The target was the DUF3343 domain-containing protein from Eubacteriales.

Target sequence: MSEHQYTILLVYSSSYAVRAEKILRKEGIDTKMIPIPRHISSNCGVCVRIHTDDVNDALEVLDNSNLPLDGVYNLD

Starting nanobody, numbered sequentially along the chain: QVQLQESGGGLVQPGGSLRLSCAASGRILIIRQMSWFRQAPGKEREFVAVALKSGGNTFYADSVQGRFTVSRDDAKNTVYLQMNSLKPEDTAVYYCAIIAILSGGEASTYWGQGTQVTVSA

All structures and binding outcomes here were computed, and none rests on an experimental measurement.

Trial 1 made the change Ile98Thr in the binder's CDR3, and the variant was predicted to bind more weakly than the starting design. Both side chains only grazed target Asn56, so the cause was probably indirect. Binder Arg32 lost its salt bridge to target Asp63, and binder Gln33 gave up hydrogen bonds to Glu60 and Asp63. New contacts, from Gln33 to target Asn56 and from binder Lys53 to Asp63, apparently did not compensate.

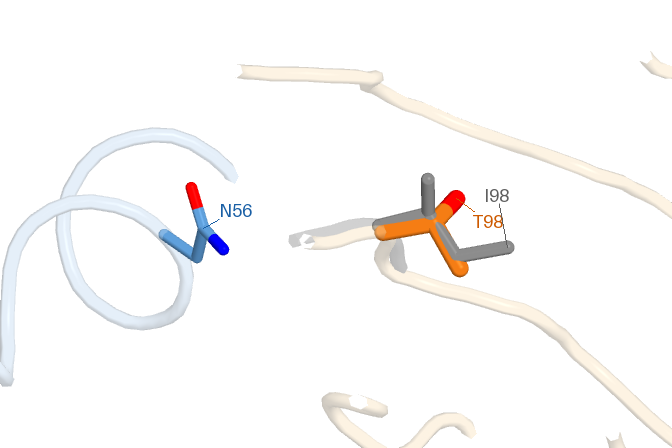
Ile98Thr beside target Asn56, with the old side chain in gray, the new one in orange and target residues in blue. Only one of the repeated predictions is pictured each time, with dashes for its possible hydrogen bonds; some don't hold up in repeat predictions, and the text doesn't count them.

In trial 2, Ser35Asn in CDR1 had a strongly negative predicted effect. The asparagine kept the serine's hydrogen bond to target Asn56, and binder Phe37 and Thr109 now also touched that residue. However, the bonds from binder Arg32 and Gln33 to the target's acidic side chains suffered as in trial 1. The larger amide may have crowded a site sized for serine.

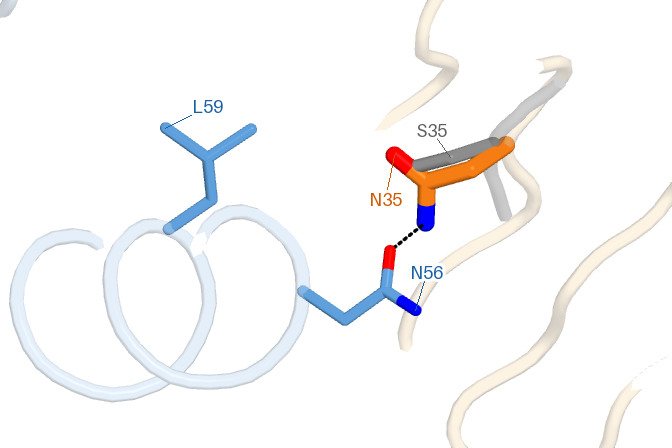
Ser35Asn with target Asn56 and Leu59.

Trial 3 tested Ser54Leu in CDR2, which underperformed badly in silico. The serine had formed a hydrogen bond with target Asp63, whereas the variant could not be placed reliably on the target. Leucine has no hydroxyl to offer, and its greasy bulk was probably a poor neighbor for a carboxylate.

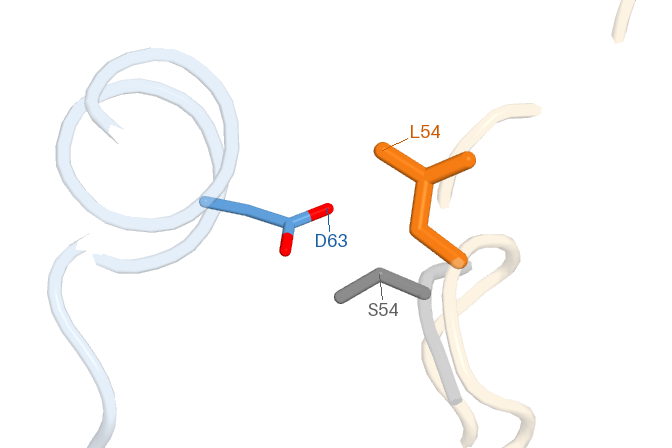
Ser54Leu next to target Asp63.

With Leu52Tyr, also in CDR2, the trial 4 variant was predicted to bind far more weakly. Binder Leu52 had rested against Leu59 on a target helix. The tyrosine instead met target Asp63, Asn66, Leu67 and Pro68 and hydrogen-bonded to the Asn66 backbone, but with the nanobody docked differently. The longer contact list thus came at the cost of the original arrangement, perhaps because the ring could not reproduce the fit between the leucines.

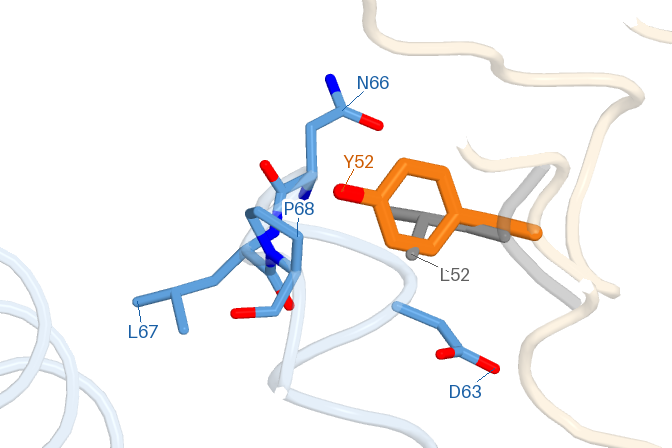
Leu52Tyr with target Asp63, Asn66, Leu67 and Pro68, the old binder overlaid on the new pose.

Trial 5 introduced Ile99Leu in CDR3, and this design was predicted to bind more tightly. Like the isoleucine, the leucine lay against target Asn56 and Glu60. Around target Asp63, binder Lys53 gained close contact and a salt bridge, while binder Gln33 and Ser54 lost their hydrogen bonds. These exchanges did not clearly explain the gain, though moving the side chain's branch point away from the backbone may have eased its fit against the helix. The Leu99 design became the current lead.

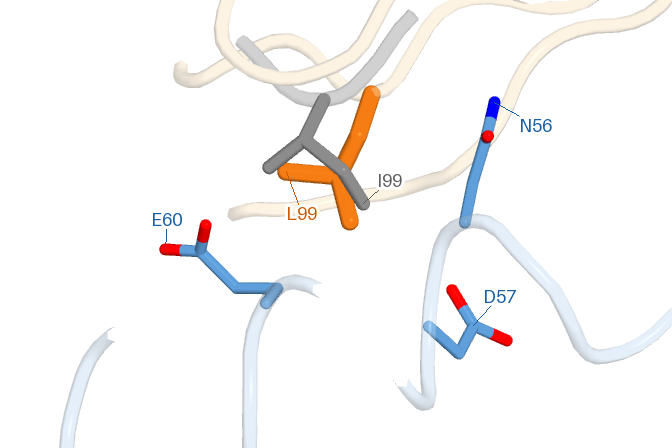
Ile99Leu with target Asn56, Asp57 and Glu60.

For Phe59Ala in CDR2, trial 6, the predicted effect was strongly negative relative to the current lead. The binder's phenyl ring had covered the target strand running through Leu69, Asp70, Gly71 and Val72. With only a methyl group in its place, no dependable binding orientation emerged, suggesting that the ring helped anchor the nanobody.

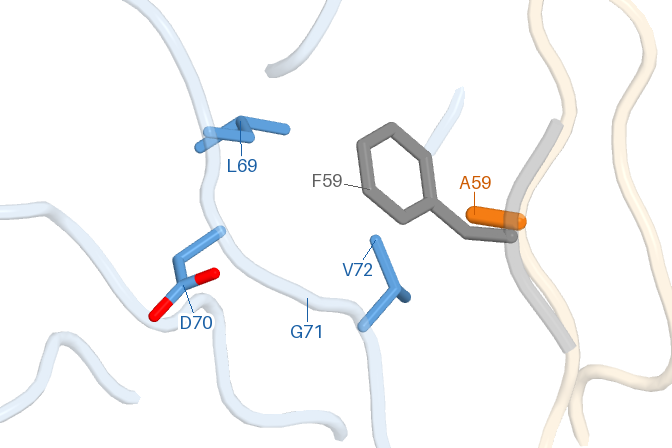
Phe59Ala with target Leu69, Asp70, Gly71 and Val72, the variant overlaid on the earlier design's pose.

Arg32Ser in CDR1 followed in trial 7 and underperformed the current lead by a wide margin in silico. The arginine had lain along target Glu60 and formed salt bridges with both Glu60 and Asp63. The serine touched target Leu59 instead, in an altered docking geometry. A short, neutral side chain cannot span those carboxylates or balance their charge, which probably explained the shift.

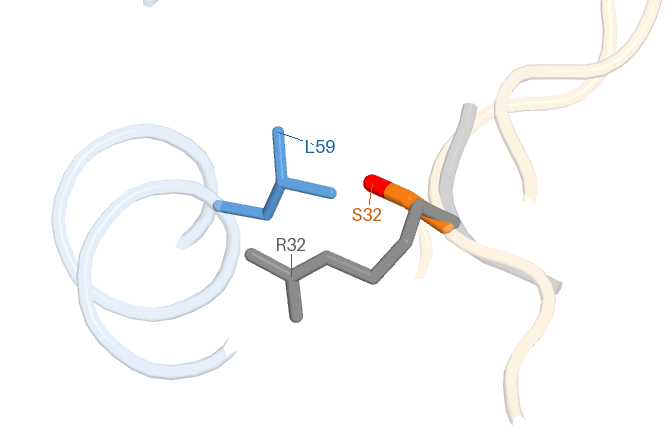
Arg32Ser near target Leu59, the old binder overlaid on the new pose.

Trial 8 tried Phe59Leu, which was predicted to bind much more weakly. The leucine kept contact with target Val72 but no longer covered Leu69, Asp70 or Gly71. Hydrophobicity alone seemed insufficient here. Glycine leaves a strand's backbone exposed, and a flat ring can lie across such a surface more fully than a branched side chain can.

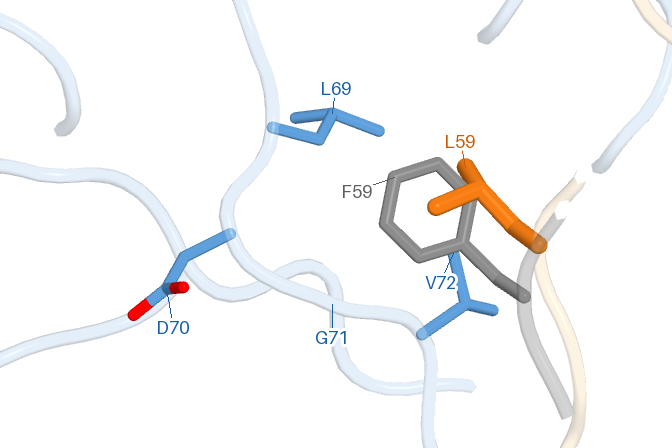
Phe59Leu against target Leu69, Asp70, Gly71 and Val72.

In trial 9, the predicted effect of Phe59Arg was also sharply negative. The nanobody adopted another orientation, in which the arginine hydrogen-bonded to target Tyr16 and leaned on Pro68. Despite its opposite charge, it did not pair with target Asp70. Together with the alanine and leucine variants, this suggested that the strand called for a broad, nonpolar ring.

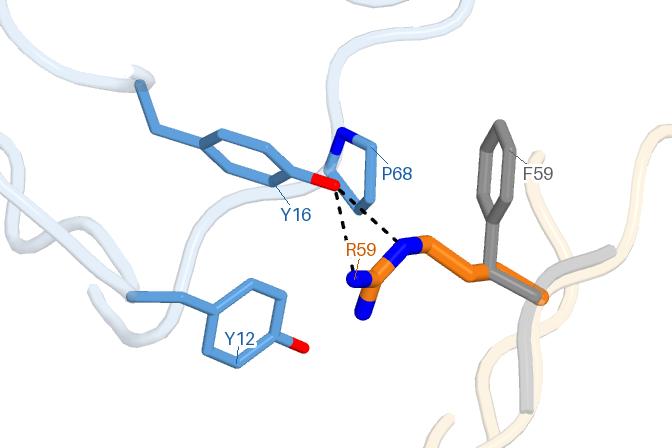
Phe59Arg with target Tyr12, Tyr16 and Pro68, the old binder overlaid on the new pose.

Lys53Asn in CDR2, trial 10, left predicted binding essentially unchanged. The lysine had touched target Asp63 and formed a salt bridge with it, while the asparagine made no persistent contact with the target. That bridge therefore seemed dispensable, perhaps because binder Arg32 already paired with Asp63, and it was unlikely to account for the gain in trial 5. The current lead kept Lys53.

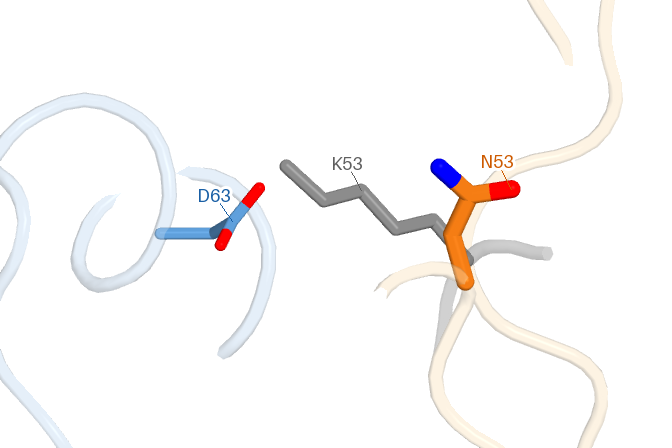
Lys53Asn near target Asp63.

Trial 11 made the change Arg32Ile, and the variant was predicted to bind far more weakly. The isoleucine touched target Asp63, but the salt bridges to Glu60 and Asp63 were gone and the nanobody sat differently. Neither a small polar residue nor a hydrophobic one had replaced arginine, pointing to its charge and reach as the features that mattered.

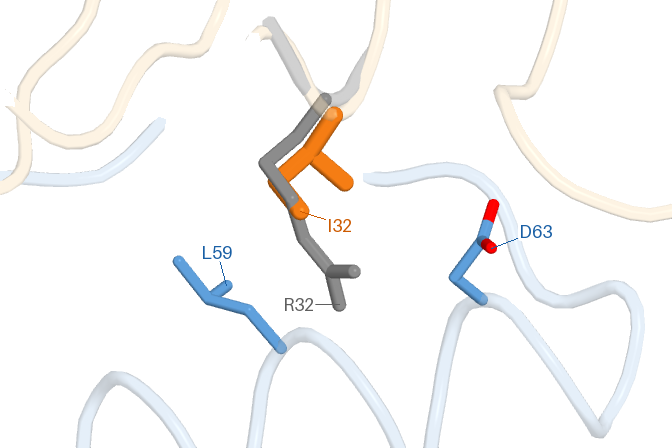
Arg32Ile with target Leu59 and Asp63, the old binder overlaid on the new pose.

Thr109Arg in CDR3 underperformed severely in silico in trial 12. In the current lead, the threonine sat against target Asn56 and hydrogen-bonded to Asp57. The arginine variant yielded no trustworthy complex. Although target Asp53 and Asp57 offered negative charge nearby, the long side chain may have been too large for the space.

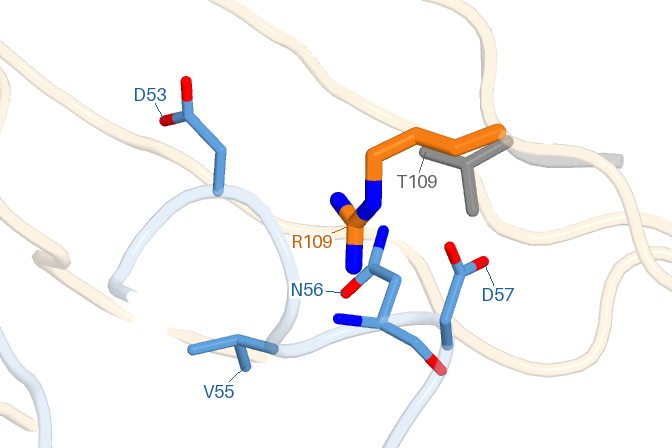
Thr109Arg with target Asp53, Val55, Asn56 and Asp57, the variant overlaid on the earlier design's pose.

Trial 13 examined Leu52His, whose predicted effect was heavily negative. Where the leucine had nestled against target Leu59, the histidine only brushed Leu59 and Asp63. Binder Phe59 also lost contact with target Asp70, as did binder Lys53 its close packing with Asp63. As with tyrosine, a rigid, partly polar ring seemed a poor match for this aliphatic spot.

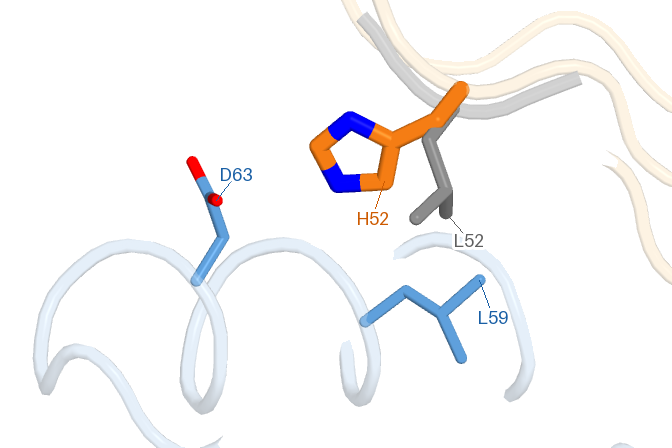
Leu52His with target Leu59 and Asp63.

Leu52Glu, in trial 14, was likewise predicted to bind much more weakly. The leucine's contact with target Leu59 gave way to a complex with no well-defined arrangement. A carboxylate would be costly to bury against Leu59 and could be repelled by the helix's acidic residues. The tyrosine, histidine and glutamate results all fitted a preference for a compact, nonpolar side chain.

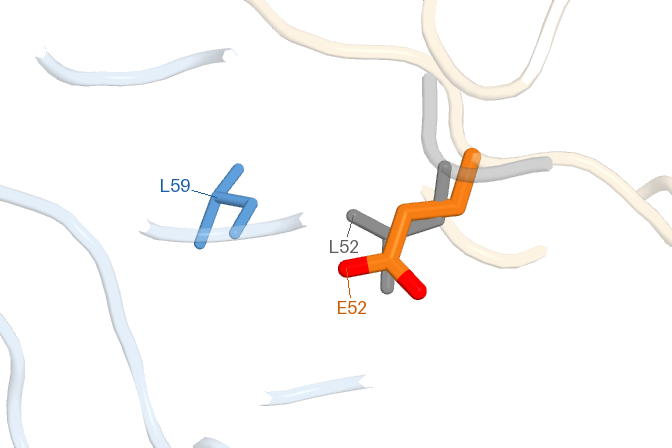
Leu52Glu near target Leu59, the variant overlaid on the earlier design's pose.

In trial 15, Thr109Asn outperformed the current lead in silico. The asparagine stayed against target Asn56 and hydrogen-bonded to it, replacing the threonine's bond to Asp57. Binder Leu99 gained contact with target Asp57, while binder Lys53 let go of Asp63, a contact that had already seemed expendable. An amide can both donate and accept hydrogen bonds, so it may have matched Asn56 well without the bulk of arginine. This design, carrying Leu99 and Asn109, became the current lead.

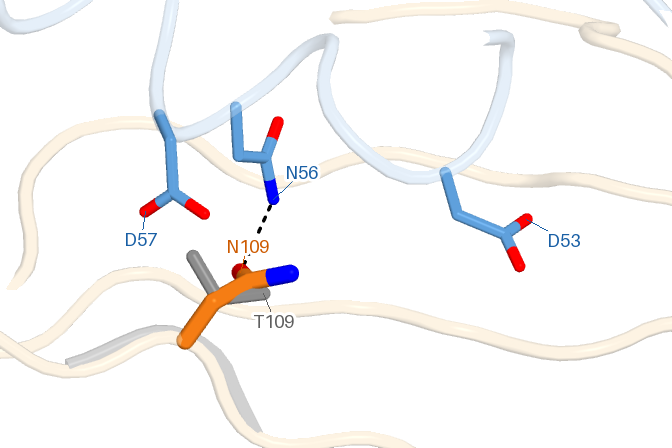
Thr109Asn with target Asp53, Asn56 and Asp57.

Trial 16 placed Gln33Pro in CDR1, with a strongly negative predicted effect. The glutamine had lain across target Asn56, Leu59 and Glu60, but the proline missed Leu59. Binder Val50 also lost Leu59, and binder Arg32 lost its packing against Glu60 and its salt bridge to Asp63. New contacts from binder Glu46 to target Asn74, and from binder Leu52 and Asn57 to target Asp63, apparently fell short. Proline's constrained backbone may have distorted the loop that presents Arg32.

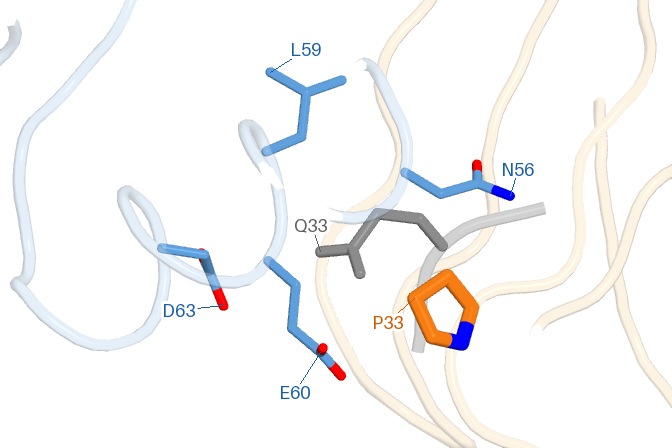
Gln33Pro with target Asn56, Leu59, Glu60 and Asp63.

Ala97Ile, at the base of CDR3, was predicted in trial 17 to bind far more weakly. The alanine's backbone had hydrogen-bonded to target Asn56, which the isoleucine scarcely reached. Binder Gln33, Leu99 and Trp111 lost contact with target Leu59, Asp57 and Asp53, respectively. Binder Arg32, Gln33 and Asn109 did gain hydrogen bonds, but the added bulk probably kept the surfaces from closing snugly.

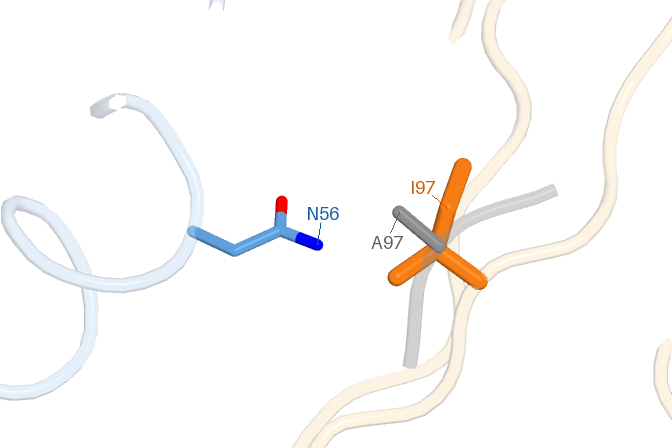
Ala97Ile beside target Asn56.

In trial 18, Ala97Tyr underperformed by a large margin in silico. The tyrosine pressed against target Asn56, as binder Phe37 now did, but the backbone hydrogen bond again disappeared. Binder Arg32, Gln33 and Leu99 lost their packing against target Glu60, Leu59 and Asn56, respectively. Both replacements suggested that alanine's small size let the binder's backbone approach the helix.

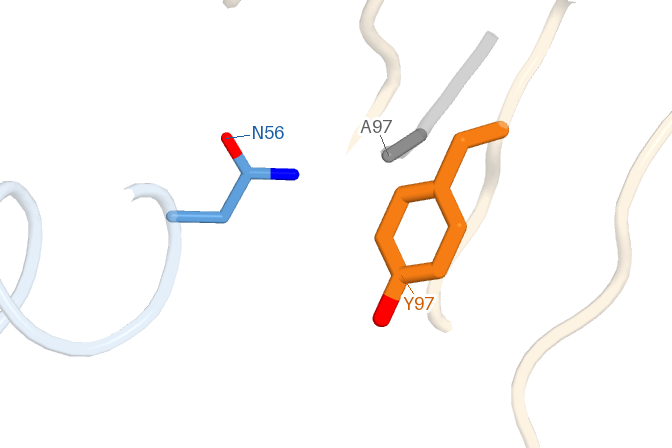
Ala97Tyr beside target Asn56.

The best design overall was the one from trial 15, which carried Ile99Leu and Thr109Asn. It was predicted to bind more tightly than the starting nanobody, and its interface was modelled with confidence.

Final sequence: QVQLQESGGGLVQPGGSLRLSCAASGRILIIRQMSWFRQAPGKEREFVAVALKSGGNTFYADSVQGRFTVSRDDAKNTVYLQMNSLKPEDTAVYYCAILAILSGGEASNYWGQGTQVTVSA

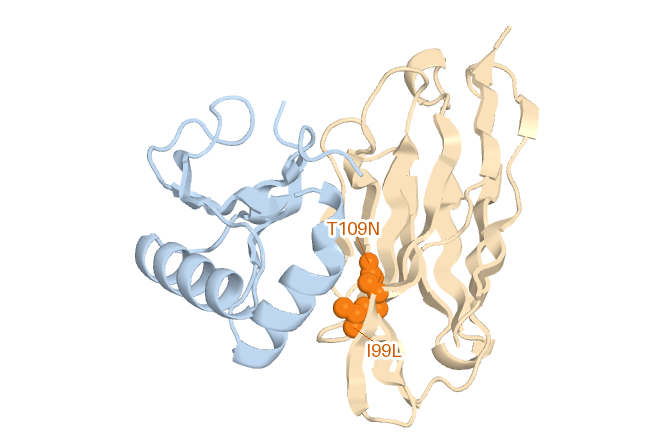
The whole final complex, with the target in pale blue, the binder in pale orange and the side chains that differ from the start as orange spheres.

The predictions favored a binder that gripped both the target's acidic helix and its neighboring strand. Target Glu60 and Asp63 called for a long, positive side chain at binder position 32, supported by a small hydrogen-bonding serine at 54, while the lysine at 53 was optional. Target Leu59 was best served by aliphatic contact from binder Leu52, alongside Val50 and Gln33. The target strand from Leu69 to Val72 favored a flat aromatic ring, supplied by binder Phe59. Around target Asn56, the predictions preferred small residues at binder positions 35 and 97, leucine at 99 and a compact amide at 109, with isoleucine retained at 98. Binder framework residues, including Phe37, Arg45 and Phe47, also contacted the target but were never varied.

The computed results argued against crowding target Asn56, putting polar rings or negative charge against target Leu59, and placing a greasy side chain at binder position 54 or proline at 33. They also disfavored giving up binder Arg32 or Phe59. Modest changes that refined the fit while preserving the docking geometry fared best.